Student: The target is a VOC domain-containing protein from Streptomyces.
Its sequence: MAIAKTSVLVLDCAEPAALADFYAQFLGGEVRIGSSPDYIEVVESDKVHLAIRRDRGAAPPSWPRPDDSQQAHLHFLVPQDNMDEAEREAVSLGARPLQTRENRGPYDARRYADPAGHPFVLAASEGHALGQAN
The starting minibinder: SARWRRADLVAIRAEVAADPDPKMLDIWIRILERGEKALKEGIEDPDESEEEKEKFKKLLEEFKAYVEEIRRLRAALEAQ

Backbone model:
Amino acid sequence: MAIAKTSVLVLDCAEPAALADFYAQFLGGEVRIGSSPDYIEVVESDKVHLAIRRDRGAAPPSWPRPDDSQQAHLHFLVPQDNMDEAEREAVSLGARPLQTRENRGPYDARRYADPAGHPFVLAASEGHALGQAN
Amino acid sequence: SARWRRADLVAIRAEVAADPDPKMLDIWIRILERGEKALKEGIEDPDESEEEKEKFKKLLEEFKAYVEEIRRLRAALEAQ
């Protein structure tokens, strides 16, 4: 039996306030400053969506360059009928589309860089929720 | 829910002073206005003590004043 734990994804970037503002708007939440603006949480109700830590030495990920990797990244599940609207929302807020050649099909998965360069995915929830993980 | 503090305002002032870029000023205005909304909700909360409501009112006025200060700085930078 494991001791109960809660996890929070933490992203590094040079300007936490800017990235927190993006995710607060995209996910529908609030910005909560920690002990200083060097650590900022994006929250909704009582839950932390994610946190952002200042790292002035952080370089934007260079994925999808051949010599770089995605590492850990977020998937946001969205109903298929809303995928195009979610993409327009993300791009209008400052996300940058990556490898958009796969934007068509019943099990869409589309890749983006957030404004600080972290990769994330918008994916149709119907494929995931229906157990169609072939 | 609303955990805004005067220390947050002090820290934001330091961030703005270090980087008065118009894009970052717009971001800080949005963040501060979210703080204003949260403080207003605290002021209107019937379960909050009158002492806490007075603290929220004072802090809200400080937030509003600073938002106006940033807006003036923003406008001055656009005129360049």
């Amino acid at each position: 039996m494991a001791i109960a734990k809660t996890s929070v994804l933490v992203l590094d970037c040079a300007e936490p306030a800017a990235l927190a503002d993006f995710y607060a708007q995209f996910l529908g939440g609030e910005v909560r400053i920690g002990s200083s603006p060097d650590y900022i949480e994006v929250v909704e109700s009582d839950k932390v969506h994610l946190a952002i830590r200042r790292d002035r030495g952080a370089a934007p990920p260079s994925w999808p360059r051949p010599d770089d990797s995605q590492q850990a990244h977020l998937h946001f599940l969205v109903p298929q009928d809303n995928m195009d609207e979610a993409e327009r929302e993300a791009v209008s807020l400052g996300a940058r589309p990556l490898q958009t050649r796969e934007n068509r099909g019943p099990y869409d998965a589309r890749r983006y860089a957030d404004p600080a360069g972290h990769p994330f995915v918008l994916a149709a929830s119907e494929g995931h929720a229906l157990g169609q993980a072939n | 829910s609303a955990r805004w503090r005067r220390a947050d305002l002090v820290a934001i002032r330091a961030e703005v002073a270090a980087d008065p870029d118009p894009k970052m000023l717009d971001i800080w205005i949005r963040i501060l206005e979210r703080g204003e909304k949260a403080l207003k909700e605290g002021i209107e909360d019937p379960d909050e003590s009158e002492e806490e409501k007075e603290k929220f009112k004072k802090l809200l006025e400080e937030f509003k004043a600073y938002v106006e200060e940033i807006r003036r700085l923003r406008a001055a930078l656009e005129a360049q």
All structures and binding effects here, however believable, are computed rather than measured.

What does Ala11Leu/Arg30Ala/Arg34Asp do to the binder?

Tutor: In helix 1, Ala11 rests on target Pro37. In helix 2, Arg30 lies against target Asp21 and Gln25, forming a salt bridge with Asp21, while Arg34 hydrogen-bonds to the target backbone at Gly29. The variant ranks far lower, and the model cannot place it reliably. Losing both arginines' polar contacts is a plausible cause, though the mutations cannot be judged separately.

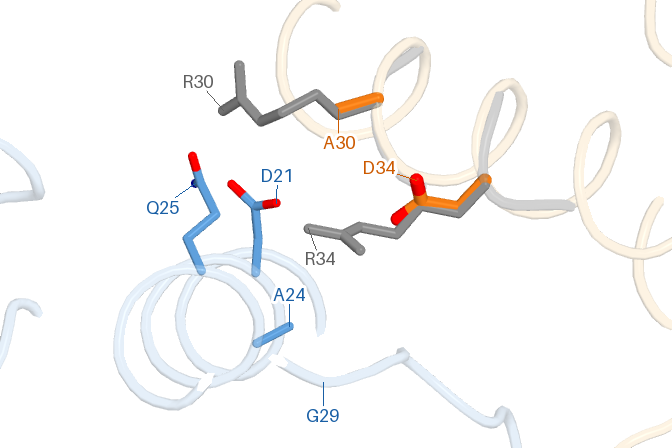
Arg34Asp and Arg30Ala, overlaid on the earlier pose near target Asp21, Ala24, Gln25 and Gly29, with old side chains gray, new ones orange and target residues blue. In every panel, a dashed line is a polar contact in that particular model; some don't hold up in repeat predictions, and the text doesn't count them.

Student: What about Met24Phe?

Tutor: Met24, in helix 2, touches target Ala18. Predicted affinity is much lower. The phenylalanine lies against target Glu15 instead, suggesting that a rigid ring fits poorly where the flexible methionine sits.

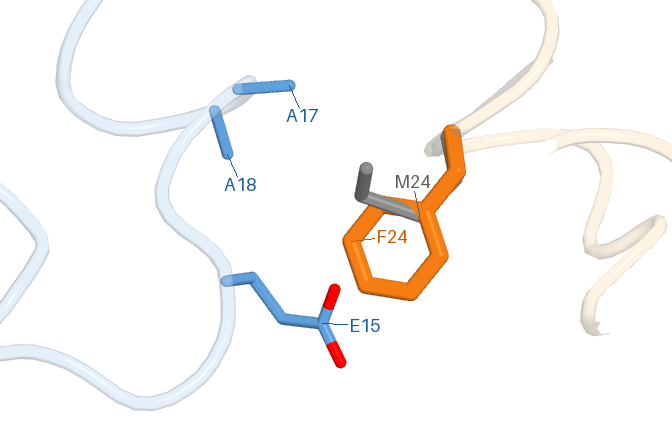
Met24Phe beside target Glu15, Ala17 and Ala18.

Student: And Asp8Leu/Ala11Tyr/Ile27Tyr?

Tutor: Asp8, in helix 1, grazes target Ile33 and Gly34, Ala11 meets target Pro37, and Ile27, in helix 2, sits against target Ala18 and Asp21. By the model, this variant is much less likely to bind, and no dependable pose emerges. The tyrosines may crowd the interface, but no single mutation can be blamed.

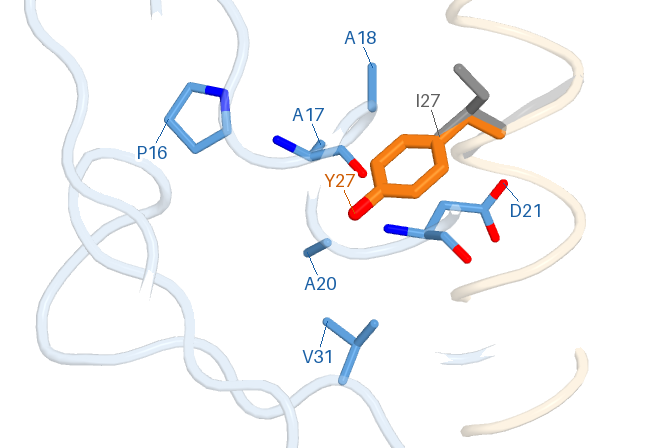
Ile27Tyr overlaid on the earlier pose, near target Ala17, Ala18 and Asp21.

Student: How does Arg5Lys fare?

Tutor: Arg5, in helix 1, donates a hydrogen bond to the backbone of target Gly34. The modelled interaction gets weaker. Lysine keeps the charge but makes no lasting contact, probably because it lacks the reach and the broad hydrogen-bonding group of arginine.

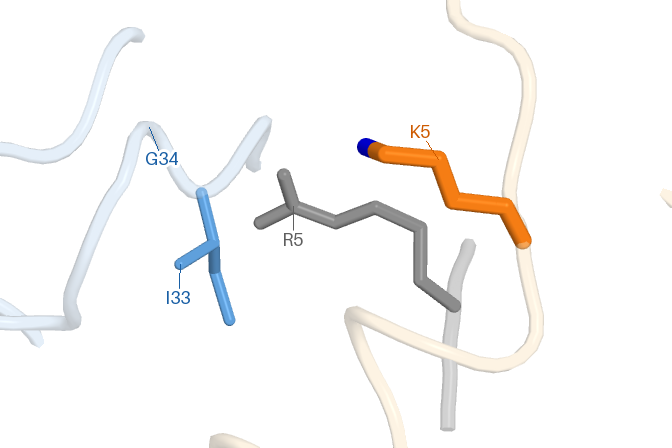
Arg5Lys near target Ile33 and Gly34.

Student: What happens with Arg5Asn/Ala11Tyr/Ile31Trp?

Tutor: Arg5 bonds to target Gly34, Ala11 touches target Pro37, and Ile31, in helix 2, makes nonpolar contact with target Ala17 and Val31. The result is far inferior by the score, with its placement uncertain. Shortening residue 5, adding two large rings, or both could be responsible.

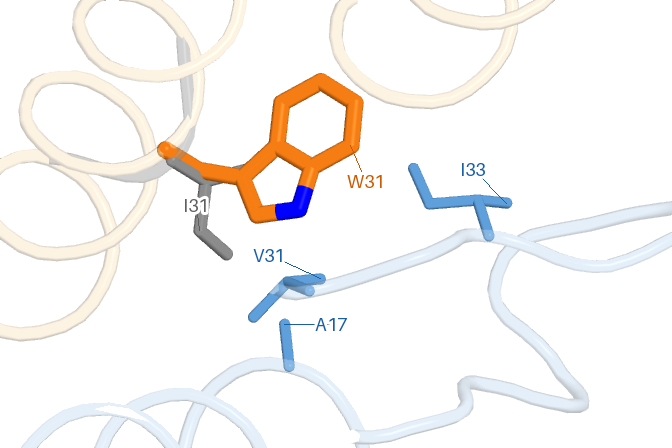
Ile31Trp overlaid on the earlier pose, by target Ala17, Val31 and Ile33.

Student: And Met24Trp?

Tutor: This again replaces the methionine touching target Ala18. It ranks far lower, and the model finds no convincing way to dock it. Taken with phenylalanine, that suggests there is little room for an aromatic ring here.

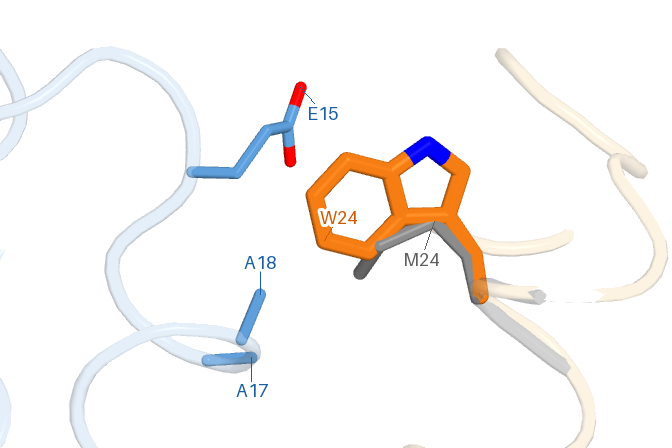
Met24Trp overlaid on the earlier pose, near target Glu15, Ala17 and Ala18.

Student: What does Ala7Glu do?

Tutor: Ala7, in helix 1, has no consistent contact with the target. Predicted affinity is much higher, and this becomes the best design so far. Glu7 makes no consistent contact either. Elsewhere, binder Arg34 now leans on target Ala24 and hydrogen-bonds to its backbone, while binder Ile31 leaves target Val31. The effect may be indirect, as the contacts do not clearly explain it.

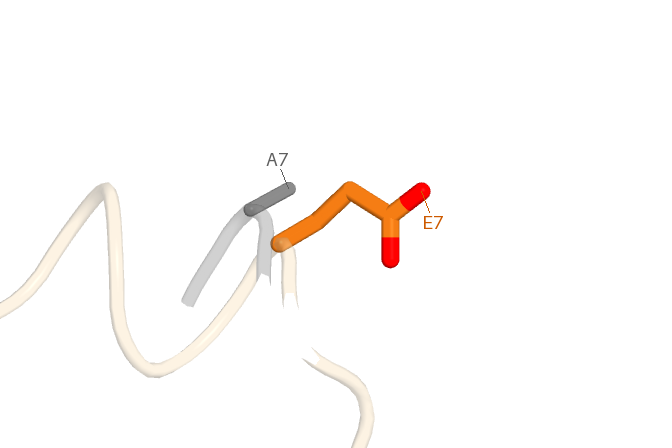
Ala7Glu, with no target residue near enough to be drawn.

Student: With Glu7 carried forward, what does Arg5Lys do?

Tutor: Arg5 still bonds to the backbone of target Gly34. Against the best design so far, the modelled interaction gets much weaker. Lysine again fails to hold a contact, so positive charge alone seems insufficient here.

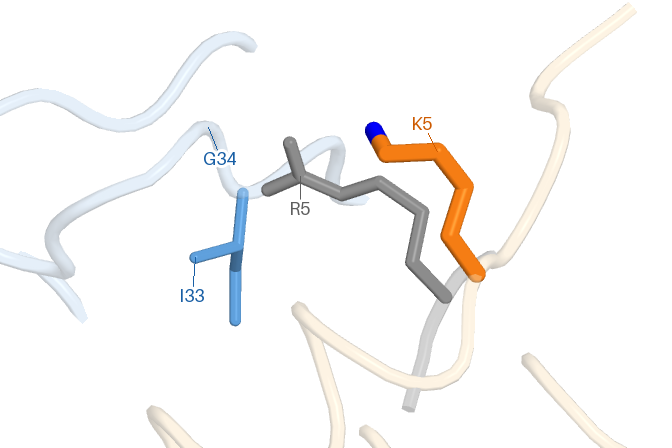
Arg5Lys in the Glu7 design, near target Ile33 and Gly34.

Student: What about Arg5Lys/Asp8Thr/Ile27Val?

Tutor: Besides Arg5's bond to target Gly34, this design has Asp8 against target Ile33, and Ile27 against target Ala17, Ala18 and Asp21. The variant ranks far lower. Thr8 keeps the Ile33 contact and bonds to Gly34's backbone, and Val27 keeps the same neighbours, but Lys5 is disengaged. The binder shifts, losing contacts that include Arg34's bond to target Ala24. Since Arg5Lys alone is costly in the model, this says little about the other two mutations.

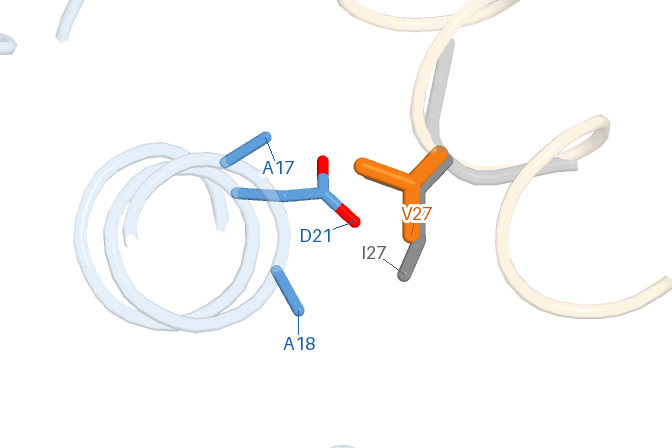
Ile27Val against target Ala17, Ala18 and Asp21.

Student: And Ile27Leu?

Tutor: Ile27 covers Ala17, Ala18 and Asp21 on a target helix. With leucine, the design is much less likely to bind, by the model, and has no trustworthy pose. The two residues are the same size but branch at different carbons, so shape probably matters as well as hydrophobicity.

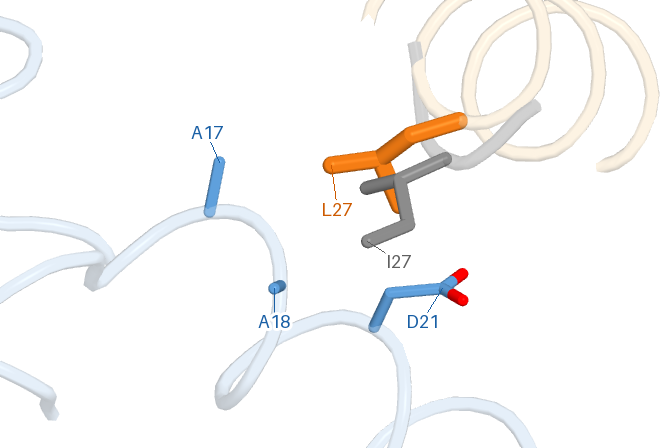
Ile27Leu by target Ala17, Ala18 and Asp21.

Student: How does Asp8Glu compare?

Tutor: Asp8 rests on target Ile33. Predicted affinity drops sharply. Glu8 still touches Ile33, but the binder moves: its Arg5 trades target Gly34 for a salt bridge with target Glu30, its Trp4 goes from target Val31 to Arg32, and its Ala11 leaves target Pro37. A longer charged side chain may sit badly against Ile33, though the movement alone need not explain the drop.

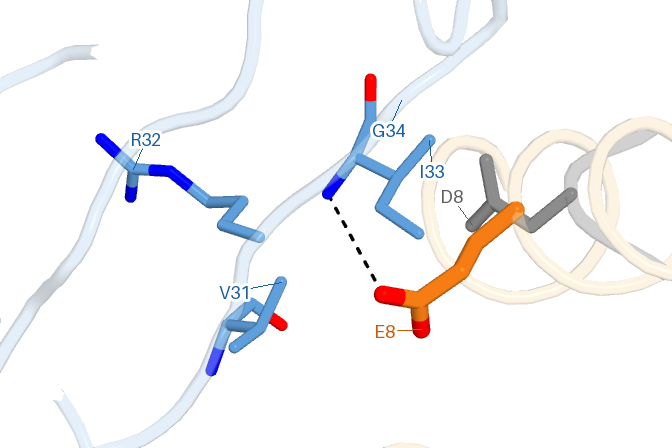
Asp8Glu beside target Val31, Arg32, Ile33 and Gly34.

Student: What of Glu15Arg?

Tutor: The binder's Glu15, in helix 1, touches target Pro37 and forms a salt bridge with target Arg54. Reversing the charge is far inferior by the score. Arg15 pairs with target Asp38, but also sits close to the positive Arg54, and binder Arg34 loses its bond to target Ala24. The new salt bridge apparently cannot offset the repulsion and lost contacts.

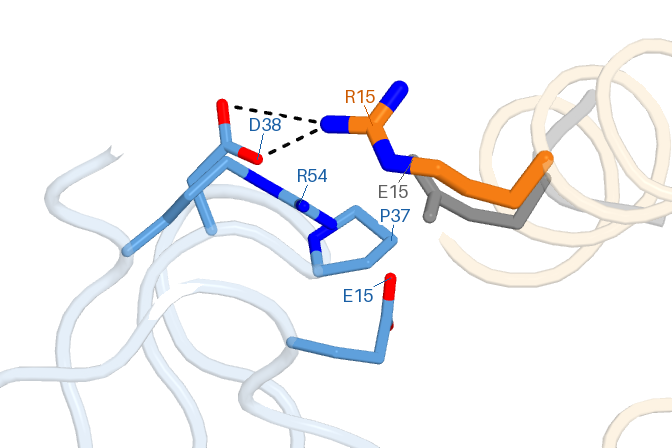
Binder Glu15Arg among target Glu15, Pro37, Asp38 and Arg54.

Student: And Asp8Ala/Met24Lys/Arg34Lys?

Tutor: Asp8 touches target Ile33, and Met24 now only brushes target Glu15, Ala17 and Ala18. Arg34 bonds to the backbone of target Ala24 and Gly29. The variant ranks about level, so the Glu7 design stays. Ala8 keeps the Ile33 contact, Lys24 forms a salt bridge with target Glu15, and Lys34 retains only the Gly29 bond. Gains and losses may cancel. The binder also moves much as it does with Asp8Glu, so that movement is not always costly.

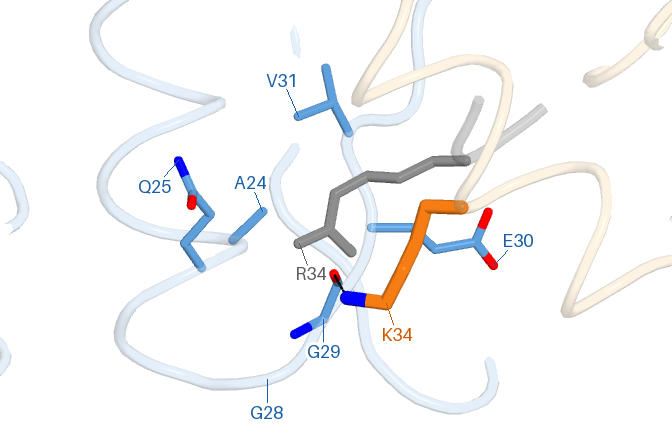
Arg34Lys near target Ala24, Gln25 and Gly29.

Student: What does Arg30Tyr do?

Tutor: Arg30 forms the salt bridge with target Asp21. The modelled interaction gets far weaker, and the pose is unresolved. Tyrosine is bulky and uncharged, so this probably reflects the need for a positive partner facing Asp21.

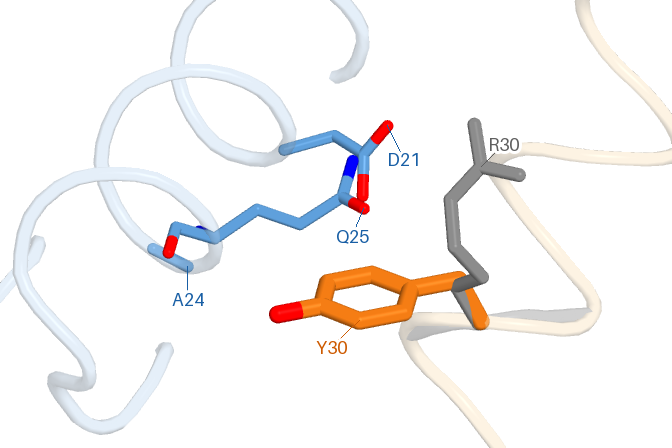
Arg30Tyr overlaid on the earlier pose, by target Asp21, Ala24 and Gln25.

Student: What about Ile27Val alone?

Tutor: Ile27 lies on target Ala17, Ala18 and Asp21. Predicted affinity is lower. Valine reaches the same residues, while other contacts rearrange and binder Arg34 loses its bond to target Ala24. Valine branches like isoleucine but is a carbon smaller, which may be why it costs less than leucine yet still falls short.

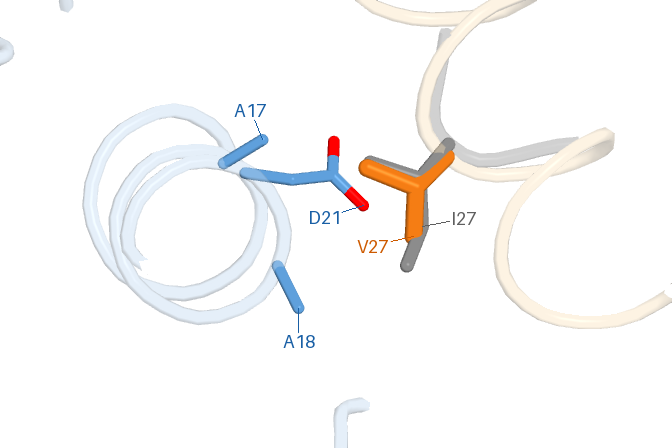
Ile27Val alone, facing target Ala17, Ala18 and Asp21.

Student: And Arg5Lys/Ala11Val/Arg34Phe?

Tutor: Arg5 bonds to target Gly34, Ala11 meets target Pro37, and Arg34 bonds to target Ala24 and Gly29. By the model, binding is much less likely. Val11 touches both Ile33 and Pro37, but Lys5 holds nothing, and Phe34 only skims target Gly29 and Glu30. The lost backbone hydrogen bonds are a likely cause, although Arg5Lys could account for the drop by itself.

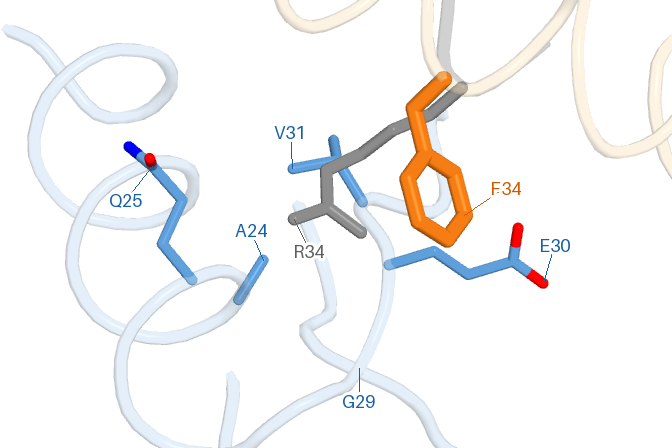
Arg34Phe near target Ala24, Gly29 and Glu30.

Student: How about Asp8Thr/Trp28Tyr/Gly42Asp?

Tutor: Asp8 rests on target Ile33. In helix 2, Trp28 touches target Ala17 and Pro37, while Gly42 makes no regular contact. The variant ranks higher and becomes the best design so far. Thr8 lies against Ile33 and hydrogen-bonds to its backbone, including a link between the two main chains. Tyr28 only grazes Ala17, and Asp42 stays clear of the target. The binder shifts, with Trp4 settling on target Glu30, Arg32 and Val43, while Arg5 leaves Gly34 and Ala11 leaves Pro37. A closer fit along the target strand may help, but none of the three mutations is tested alone.

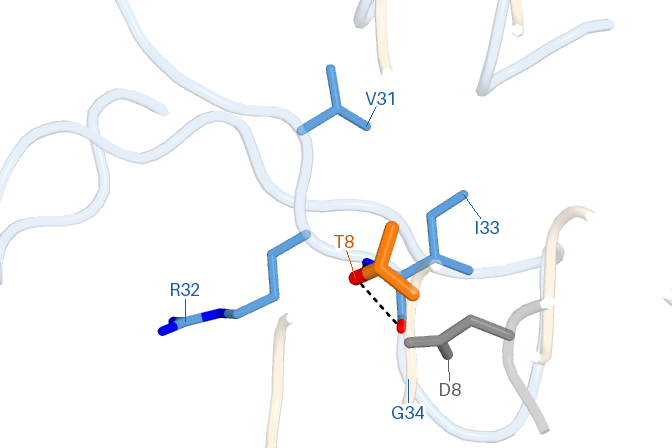
Asp8Thr beside target Val31, Arg32, Ile33 and Gly34.

Student: With those carried forward, what does Glu7Lys do?

Tutor: Glu7 sits at the fringe of target Ile33 and Gly34. Predicted affinity is essentially unchanged, so glutamate stays. Lysine is just as peripheral. This argues against negative charge as the reason for the Ala7Glu gain, although the surrounding design now differs.

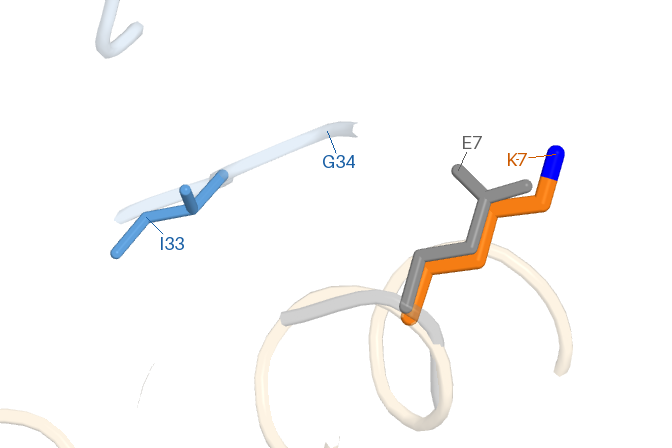
Glu7Lys near target Ile33 and Gly34.

Student: And Met24Glu?

Tutor: Met24 lightly brushes target Glu15, Ala17 and Ala18. The variant is about equal by the score, and methionine stays. Glu24 makes no persistent contact, while binder Ile27 gains target Ala17 and binder Ile31 loses target Asp21. Position 24 seems to contribute little and to tolerate flexible side chains better than rings.

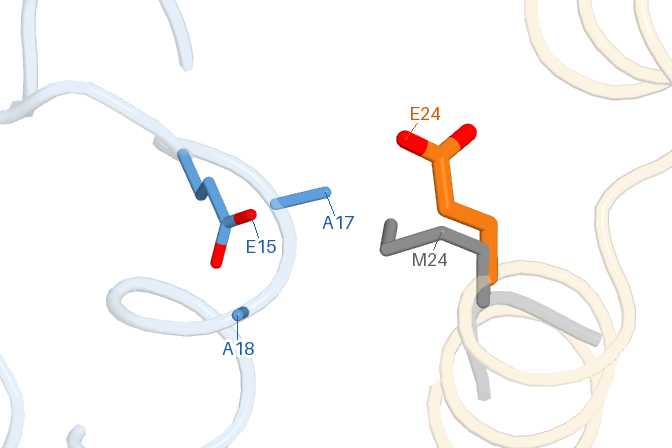
Met24Glu near target Glu15, Ala17 and Ala18.

Student: Which design is best overall, and what does this target want?

Tutor: The best carries Ala7Glu/Asp8Thr/Trp28Tyr/Gly42Asp. It ranks far higher than the start, and its predicted interface is confident.
Its sequence: SARWRRETLVAIRAEVAADPDPKMLDIYIRILERGEKALKEDIEDPDESEEEKEKFKKLLEEFKAYVEEIRRLRAALEAQ

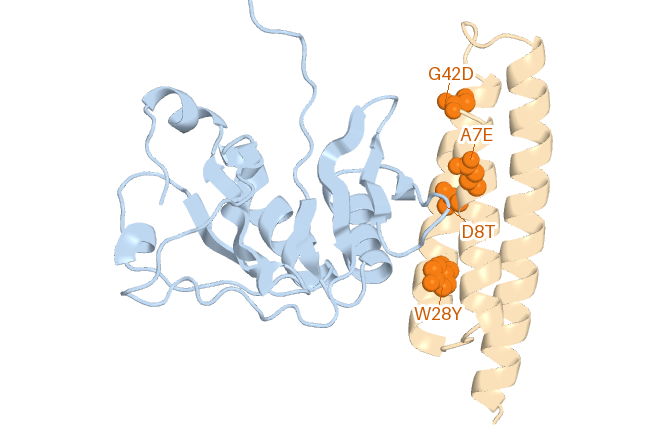
The final complex, with the target pale blue, the binder pale orange and side chains that differ from the start as orange spheres.

Tutor: On helix 1, the predictions favor arginine over lysine at position 5, where it ends up paired with target Glu30. Trp4 covers target Glu30, Arg32 and Val43, though no alternative is tested. Position 8 seems to suit a compact residue against target Ile33, with threonine in the best combination and glutamate disfavored. Ala11 also meets Ile33, and larger residues there appear only in lower-ranking combinations. Position 15, on target Pro37, prefers glutamate to arginine.

On helix 2, they favor isoleucine at 27, against target Ala18 and Asp21, and arginine at 30 for the salt bridge with Asp21. Ile31 supplies nonpolar contact with target Val31, and Ala38 touches target Glu30. Position 34 appears to want a long hydrogen-bond donor for the target backbone at Ala24 and Gly29, with arginine reaching both.

Positions 7 and 24 tolerate some changes of charge. The predictions argue against aromatic rings at 24 and 30, a positive charge at 15, and treating similar residues as interchangeable at 5, 8 and 27.